# Side-chain preferences of a minibinder against an Aha1-like domain

The target is an actinomycete protein containing an Activator of Hsp90 ATPase homologue 1/2-like C-terminal domain. Its binding site combines strands rich in aromatic and aliphatic residues, an adjoining helix, and loops bearing several glutamates.

Target sequence: MTDTATRSINHAQFTIEREVPVAPAVAFQAFADPAIKSKWFGGEEGWELTEASADFRVGGIEINEGIFQETVTSRFVATYTDIVDNERLVYTYDMWLNGAHISTSVATWEFEPTSTGTKLTLVEFGAHLDGHDTGAQREEGTRELVAALGKYLESVA

The binder is an 84-residue helical miniprotein with a short N-terminal loop.

Starting sequence: QRFVFKNKPFEPLLRMAYRAYQELKERLERSGGRNSEELEELIEEMYELMERLADKAITAPEGEEERLERLRRRFERLERRRRR

Co-folded model of the target and the binder:
Amino acid sequence: MTDTATRSINHAQFTIEREVPVAPAVAFQAFADPAIKSKWFGGEEGWELTEASADFRVGGIEINEGIFQETVTSRFVATYTDIVDNERLVYTYDMWLNGAHISTSVATWEFEPTSTGTKLTLVEFGAHLDGHDTGAQREEGTRELVAALGKYLESVA
Amino acid sequence: QRFVFKNKPFEPLLRMAYRAYQELKERLERSGGRNSEELEELIEEMYELMERLADKAITAPEGEEERLERLRRRFERLERRRRR
Repeated sequence: MTDTATRSINHAQFTIEREVPVAPAVAFQAFADPAIKSKWFGGEEGWELTEASADFRVGGIEINEGIFQETVTSRFVATYTDIVDNERLVYTYDMWLNGAHISTSVATWEFEPTSTGTKLTLVEFGAHLDGHDTGAQREEGTRELVAALGKYLESVA
Repeated sequence: QRFVFKNKPFEPLLRMAYRAYQELKERLERSGGRNSEELEELIEEMYELMERLADKAITAPEGEEERLERLRRRFERLERRRRR
């Protein structure tokens, strides 16, 4: 897409599954405790974190904003819509890139106990606006986050 | 839930330009602004290159190798001036 992109909405869905070697409560706490979440969510190489906060409750808001080398600002704002301790988490979220609203999404996480730990399942639905990004780009970035989460959980197993 | 650049080949060049830009700004600070016209022009040109690279990293479709090469050559010219 160019700077002159026409208005559009592209809809996308993806599913990511990952086994982790910890109990569901341990995996869930990685979302529920902001100090733990900061270890795997956001803050990747090249990005300076400029805002991070979370109010982990239904109706609560999470904000994560970073700037890549003074040129690209990425902003994530989520509202938690459903929380069942140790079992599931649902939130809606929006993203902005350099102040432009690029997408609105729904994320659903399930924490299923297994014989060796927990099976995490993320299903995400998105409305991607005006060609700013695509569902495939979002899936790629989200798989990197799930990998970071998995690496963290393995380290504390 | 994480943004990734649409055109990844532009990202390494942006990182290099940013490091050069930061060094130039530090150089200007050390000079106290005295006899700094050429340095200020170079800082401005490096920043303009960074903005162009960032825009292409966000917006360009994959396979824009010719445009990347043109911006790489622009960076190399600015680097030669920086090393003088």

All structures and outcomes here are computed rather than measured, with binding predicted from a model's assessment of the interface. Each mutant is made from, and compared with, the best design so far, called the incumbent.

## The N-terminal loop and flanking helix positions

Mutating arginine 2 to phenylalanine together with arginine 15 to glutamate is expected to hurt binding severely, and the starting design remains the incumbent. In that design, binder Arg2 forms a salt bridge with target Glu44 and lies against Gly141 and Leu145. Binder Arg15 hydrogen-bonds to the backbone of target Glu45 and rests on Phe68 and Gln69.

The mutant cannot be placed reliably on the target, so its contacts are unknown. Removing two positive charges and adding a negative one beside an acidic loop is a plausible cause, although neither mutation is tested alone.

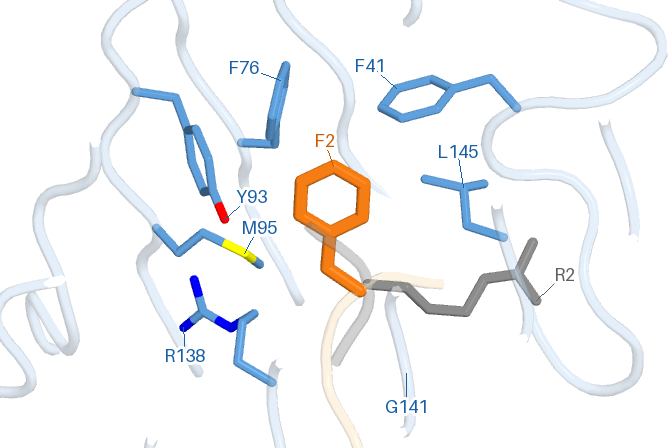
Arginine 2 to phenylalanine, with the old side chain in gray, the new one in orange, and target residues including Phe41, Gly141 and Leu145 in blue. The close-ups each come from a single predicted structure, whose polar contacts are dashed; the text counts only contacts that most of the models share.

The mutant combining lysine 6 to valine with threonine 59 to tyrosine is a poorer predicted binder and is set aside. Binder Lys6 donates a hydrogen bond to the backbone of target Gly131 and touches Gln137, whereas binder Thr59 has no consistent partner. No dependable pose emerges for the mutant. Valine may be too short or too stiff for the loop, or tyrosine too bulky for its position, and the pair does not distinguish these explanations.

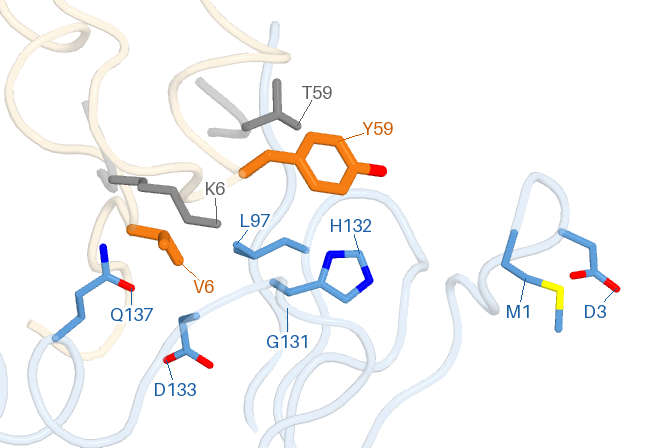
Lysine 6 to valine and threonine 59 to tyrosine, with target residues including Leu97, Gly131, His132 and Gln137.

Changing glutamine 1 to glycine leaves predicted binding about the same, so the incumbent stands. Binder Gln1 sits in a pocket formed by target Phe76, Tyr91 and Tyr93. It hydrogen-bonds to Tyr91 and Glu124 and makes backbone hydrogen bonds to Tyr93 and Thr142.

Gly1 keeps only the backbone bond to target Tyr93. Binder Phe3 also loses touch with target Trp47, and binder Val4 and Lys6 stop packing against target Gln137. These losses do not explain the even result. One possibility is that glutamine's hydrogen bonds only just repay the cost of taking its amide out of water.

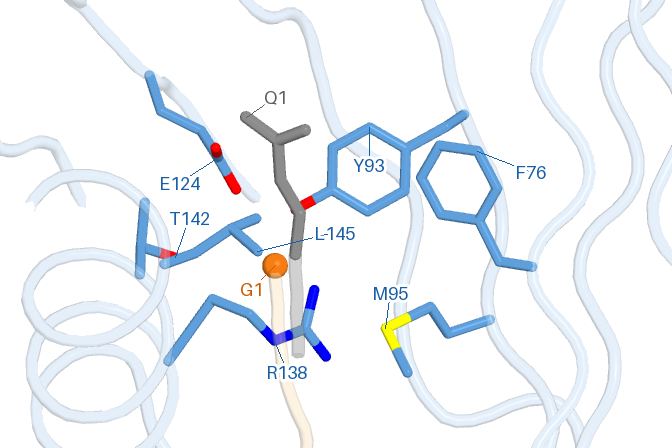
Glutamine 1 to glycine, among target residues including Phe76, Tyr93, Glu124 and Thr142.

## The helix faces and the aromatic pocket

Alanine 54 to glutamate gives a far poorer predicted binder and is not kept. Ala54, on the binder's second helix, sets its methyl group against target Thr71. With glutamate there, the model finds no convincing bound arrangement. The helix probably approaches too closely to admit a long, charged side chain, and nearby target Glu70 may add repulsion.

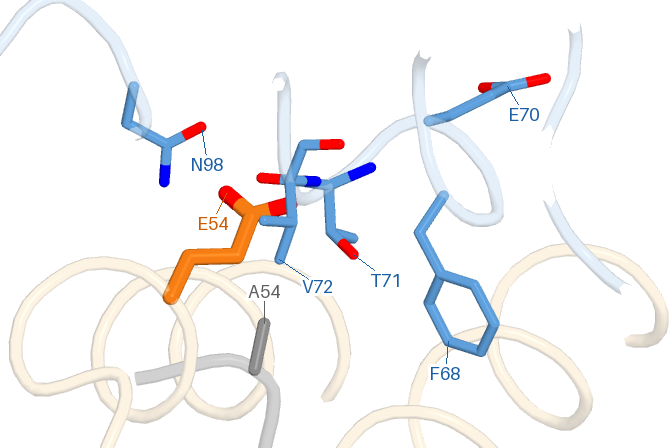
Alanine 54 to glutamate, overlaid on the incumbent's pose, with target residues including Glu70, Thr71 and Val72.

Mutation of leucine 14 to tyrosine is expected to hurt greatly, and leucine stays. From the binder's first helix, Leu14 makes a nonpolar contact with the ring of target Phe68. The tyrosine mutant has no reliable placement. An aromatic partner might seem a natural match for phenylalanine, but tyrosine is longer and flatter than leucine and ends in a hydroxyl, so it may fit this space badly.

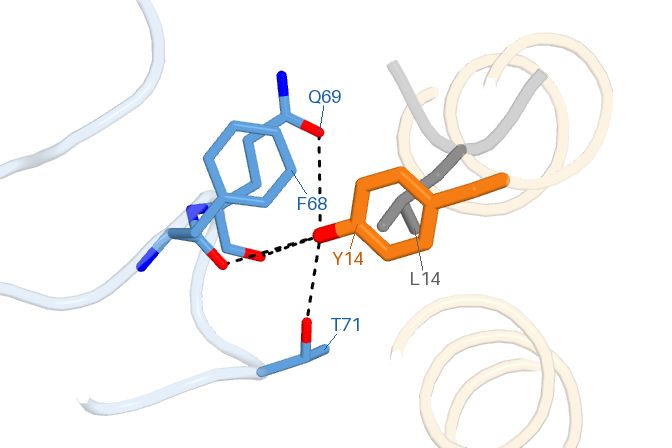
Leucine 14 to tyrosine, beside target Phe68, Gln69 and Thr71.

With glutamine 1 to methionine, predicted binding is essentially unchanged and the incumbent is retained. Binder Met1 still lies against target Phe76 and Tyr93 and now reaches Met95, but it gives up the Tyr91 contact and glutamine's hydrogen bonds. Also lost are the salt bridge from binder Arg2 to target Glu44 and the packing of binder Val4 and Phe5 against target Gln137 and Trp47, respectively.

Nonpolar burial could offset these losses. Since glycine performs similarly, however, the simpler inference is that the prediction depends little on this side chain.

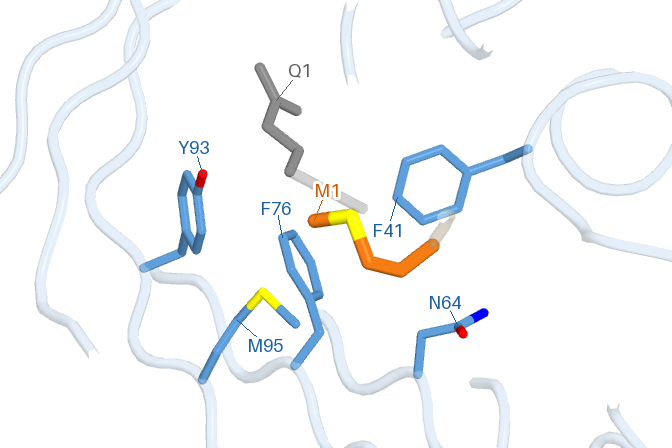
Glutamine 1 to methionine, with the earlier binder overlaid on the new pose and target residues including Phe76, Tyr93 and Met95.

Tyrosine 18 to histidine is expected neither to help nor to hurt appreciably, and it is not carried forward. Tyr18, on the binder's first helix, lies across target Gln69 and Glu70 and hydrogen-bonds to the latter. His18 touches and hydrogen-bonds to both. In addition, binder Leu14 reaches target Gln69, and binder Gln22 bonds to target Glu70. Either polar ring appears to suit this loop, where extra hydrogen bonds may be worth little because water competes for them.

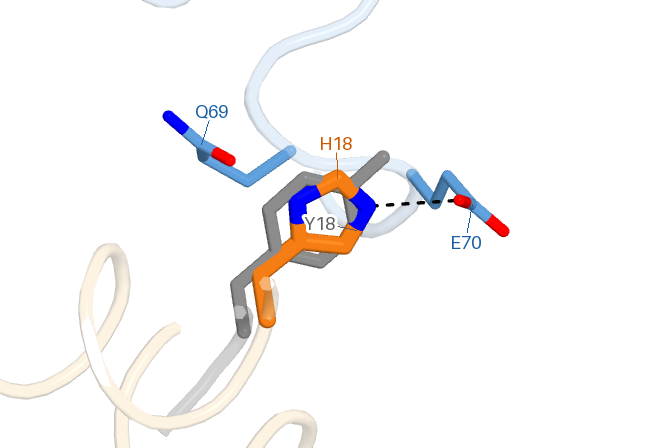
Tyrosine 18 to histidine, next to target Gln69 and Glu70.

## The nonpolar patch around target Val72

Pairing valine 4 to arginine with phenylalanine 5 to valine produces a much poorer predicted binder, which is discarded. In the incumbent, binder Val4 makes a backbone hydrogen bond to target Gln137 and nestles against Gln137 and Glu140. Binder Phe5 spans target Trp47, Phe68 and Val72.

The mutant's position on the target is uncertain. Valine probably cannot cover the patch as a phenyl ring does, though arginine may also disturb the loop. Any attraction between the new arginine and target Glu140 is apparently too little to compensate.

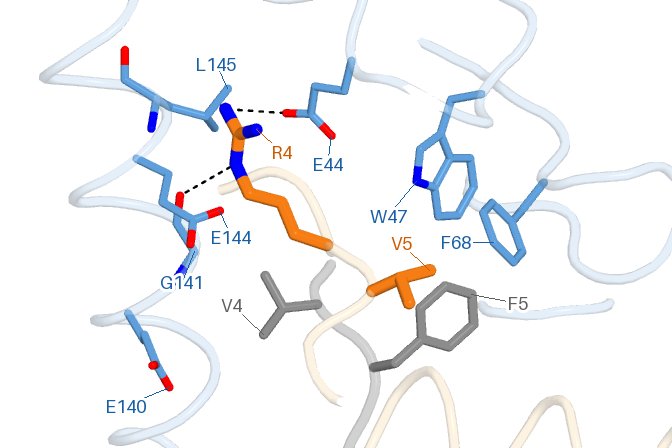
Valine 4 to arginine and phenylalanine 5 to valine, with target residues including Trp47, Phe68 and Glu140.

Shortening isoleucine 58 to alanine is expected to hurt, so the incumbent is unchanged. Ile58 extends from the binder's second helix to target Val72 and Leu97, and the alanine mutant yields no well-defined complex. A methyl group likely falls short of these aliphatic side chains and leaves them less covered.

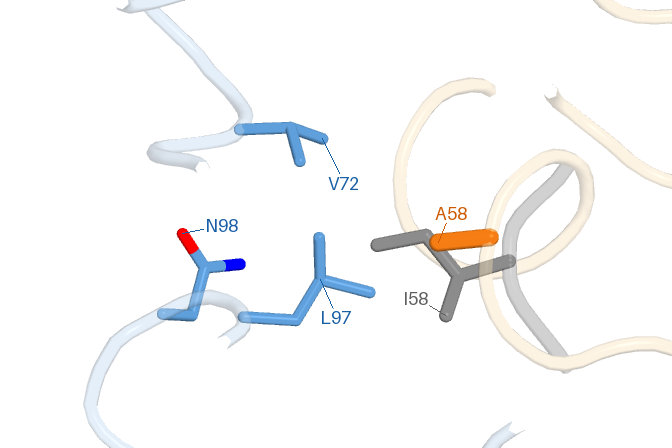
Isoleucine 58 to alanine, near target Val72, Leu97 and Asn98.

The mutant carrying phenylalanine 3 to tyrosine and isoleucine 58 to methionine is a far better predicted binder, and it becomes the incumbent with both mutations. Each position keeps its partners: binder Tyr3 lies against target Trp47 and Leu97, and binder Met58 against target Val72 and Leu97. Elsewhere, binder Tyr47 gains a hydrogen bond to the backbone of target Glu70, while binder Glu11 loses contact with target Phe68.

These modest shifts do not readily explain so large a gain. Flexible methionine may mould to the surface better than branched isoleucine, and tyrosine's hydroxyl may suit the patch's polar rim. Neither mutation can be credited separately.

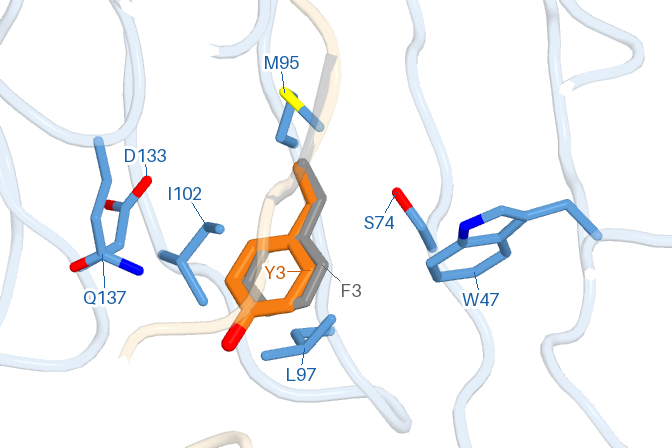
Phenylalanine 3 to tyrosine, with target residues including Trp47, Leu97, Asp133 and Gln137.

Phenylalanine 5 to threonine, made together with lysine 25 to histidine, is expected to hurt substantially, and neither is kept. Binder Phe5 is the ring facing the patch around target Trp47 and Phe68, and in the incumbent binder Lys25 forms a salt bridge with target Glu70. The mutant has no trustworthy pose.

Threonine is small and polar, while histidine is shorter than lysine and mostly uncharged, so both interactions may suffer. Both mutants lacking Phe5 fare badly, which suggests that the ring matters, although each carries a second mutation.

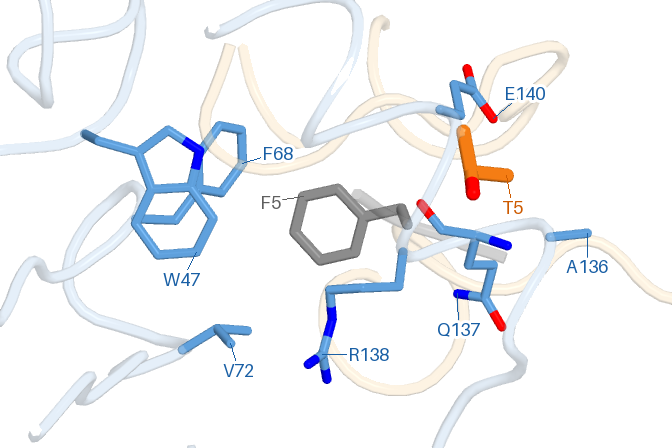
Phenylalanine 5 to threonine, overlaid on the incumbent's pose, with target residues including Trp47, Phe68 and Val72.

## The helical scaffold

Combining methionine 16 to leucine with threonine 59 to histidine makes little difference to predicted binding, and the incumbent stays. These positions, on the binder's first and second helices, make no lasting contact with the target before or after mutation, which is consistent with the neutral result.

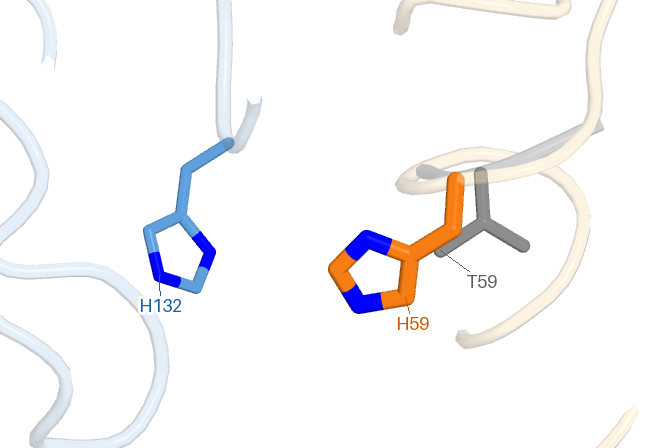
Threonine 59 to histidine, shown with target His132.

On its own, threonine 59 to histidine gives a comparable predicted binder and is not adopted. Although binder position 59 adjoins Met58, neither side chain there engages the target steadily. This suggests that the preceding pair is not concealing a gain cancelled by a loss.

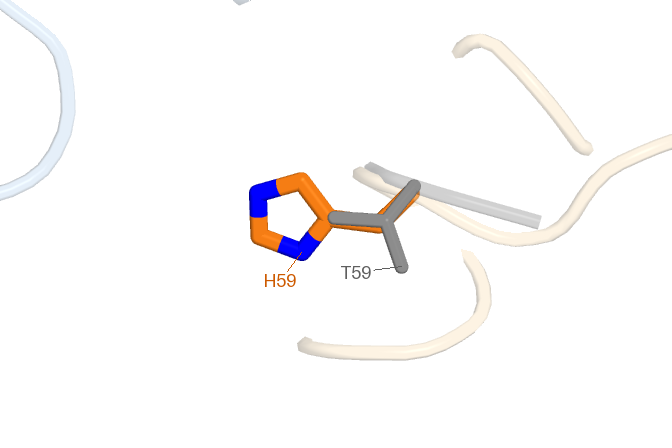
Threonine 59 to histidine, with no target residue near enough to draw.

A far poorer predicted binder results from methionine 58 to glycine with arginine 67 to proline, and the incumbent is retained. Glycine removes the binder side chain that covers target Val72 and Leu97. Arg67, in the binder's third helix, has no regular target contact.

The mutant cannot be positioned with confidence. Lost packing would agree with the alanine result at position 58, but glycine and proline also tend to destabilize helices, so damage to the binder's fold may contribute.

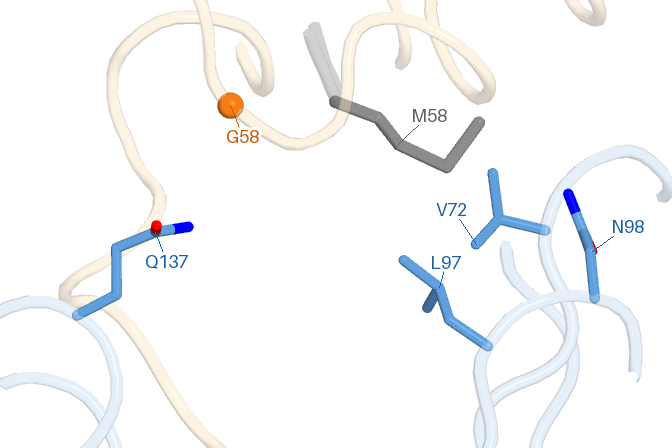
Methionine 58 to glycine, overlaid on the incumbent's pose, with target Val72, Leu97, Asn98 and Gln137.

Proline 12 to alanine is expected to help, and this mutant becomes the incumbent. Neither residue at this position in the binder's first helix touches the target consistently, and binder Lys6 loses its hydrogen bond to the backbone of target Gly131. The contacts therefore do not account for the gain. Alanine restores a backbone amide hydrogen and favors helix formation, so it may steady the segment that presents binder Leu14 and Arg15.

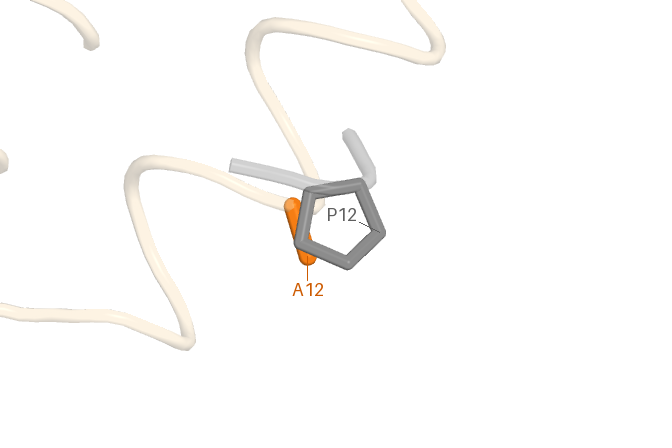
Proline 12 to alanine, with no target residue close enough to be shown.

## The whole interface

The best design overall carries phenylalanine 3 to tyrosine, proline 12 to alanine and isoleucine 58 to methionine. It is a far better predicted binder than the starting design, and its interface is modelled with confidence.

Final sequence: QRYVFKNKPFEALLRMAYRAYQELKERLERSGGRNSEELEELIEEMYELMERLADKAMTAPEGEEERLERLRRRFERLERRRRR

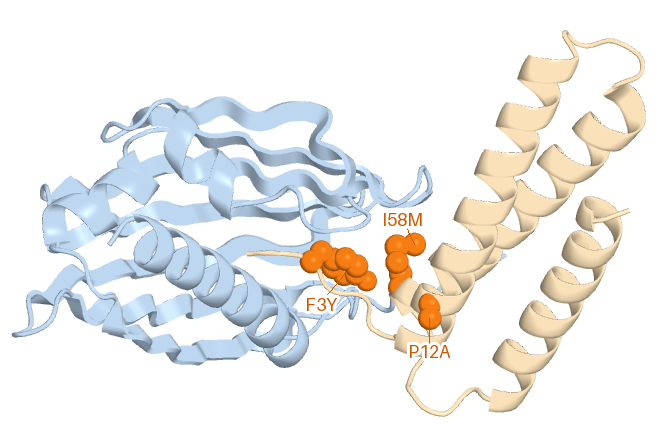
The final complex, with the target in pale blue, the binder in pale orange, and side chains that differ from the start as orange spheres.

## What the target wants from a binder

The predictions favor thorough coverage of the nonpolar surface formed by target Trp47, Phe68, Val72 and Leu97. The binder supplies this with aromatic rings at positions 3 and 5, leucine at 14, and a sizeable nonpolar side chain at 58. Tyr3 with Met58 is the best combination tried. Opposite target Thr71, small Ala54 is strongly preferred to glutamate.

Around this patch, the favored design meets acidic residues with basic ones. Binder Arg2 pairs with target Glu44 and Glu144, Lys8 with target Glu140, and Lys25 with target Glu70, while binder Arg15 bonds to the backbone of target Glu45. Their individual contributions remain untested. Binder positions 1 and 18 tolerate the alternatives tried, so additional hydrogen bonds need not mean better predicted binding.

The predictions argue against shrinking binder position 58, placing tyrosine at 14, or placing glutamate at 54. Less directly, through paired mutations, they also argue against removing the ring at 5 or the arginines at 2 and 15. Behind the contact surface, they favor helix-forming residues such as alanine at position 12 over proline.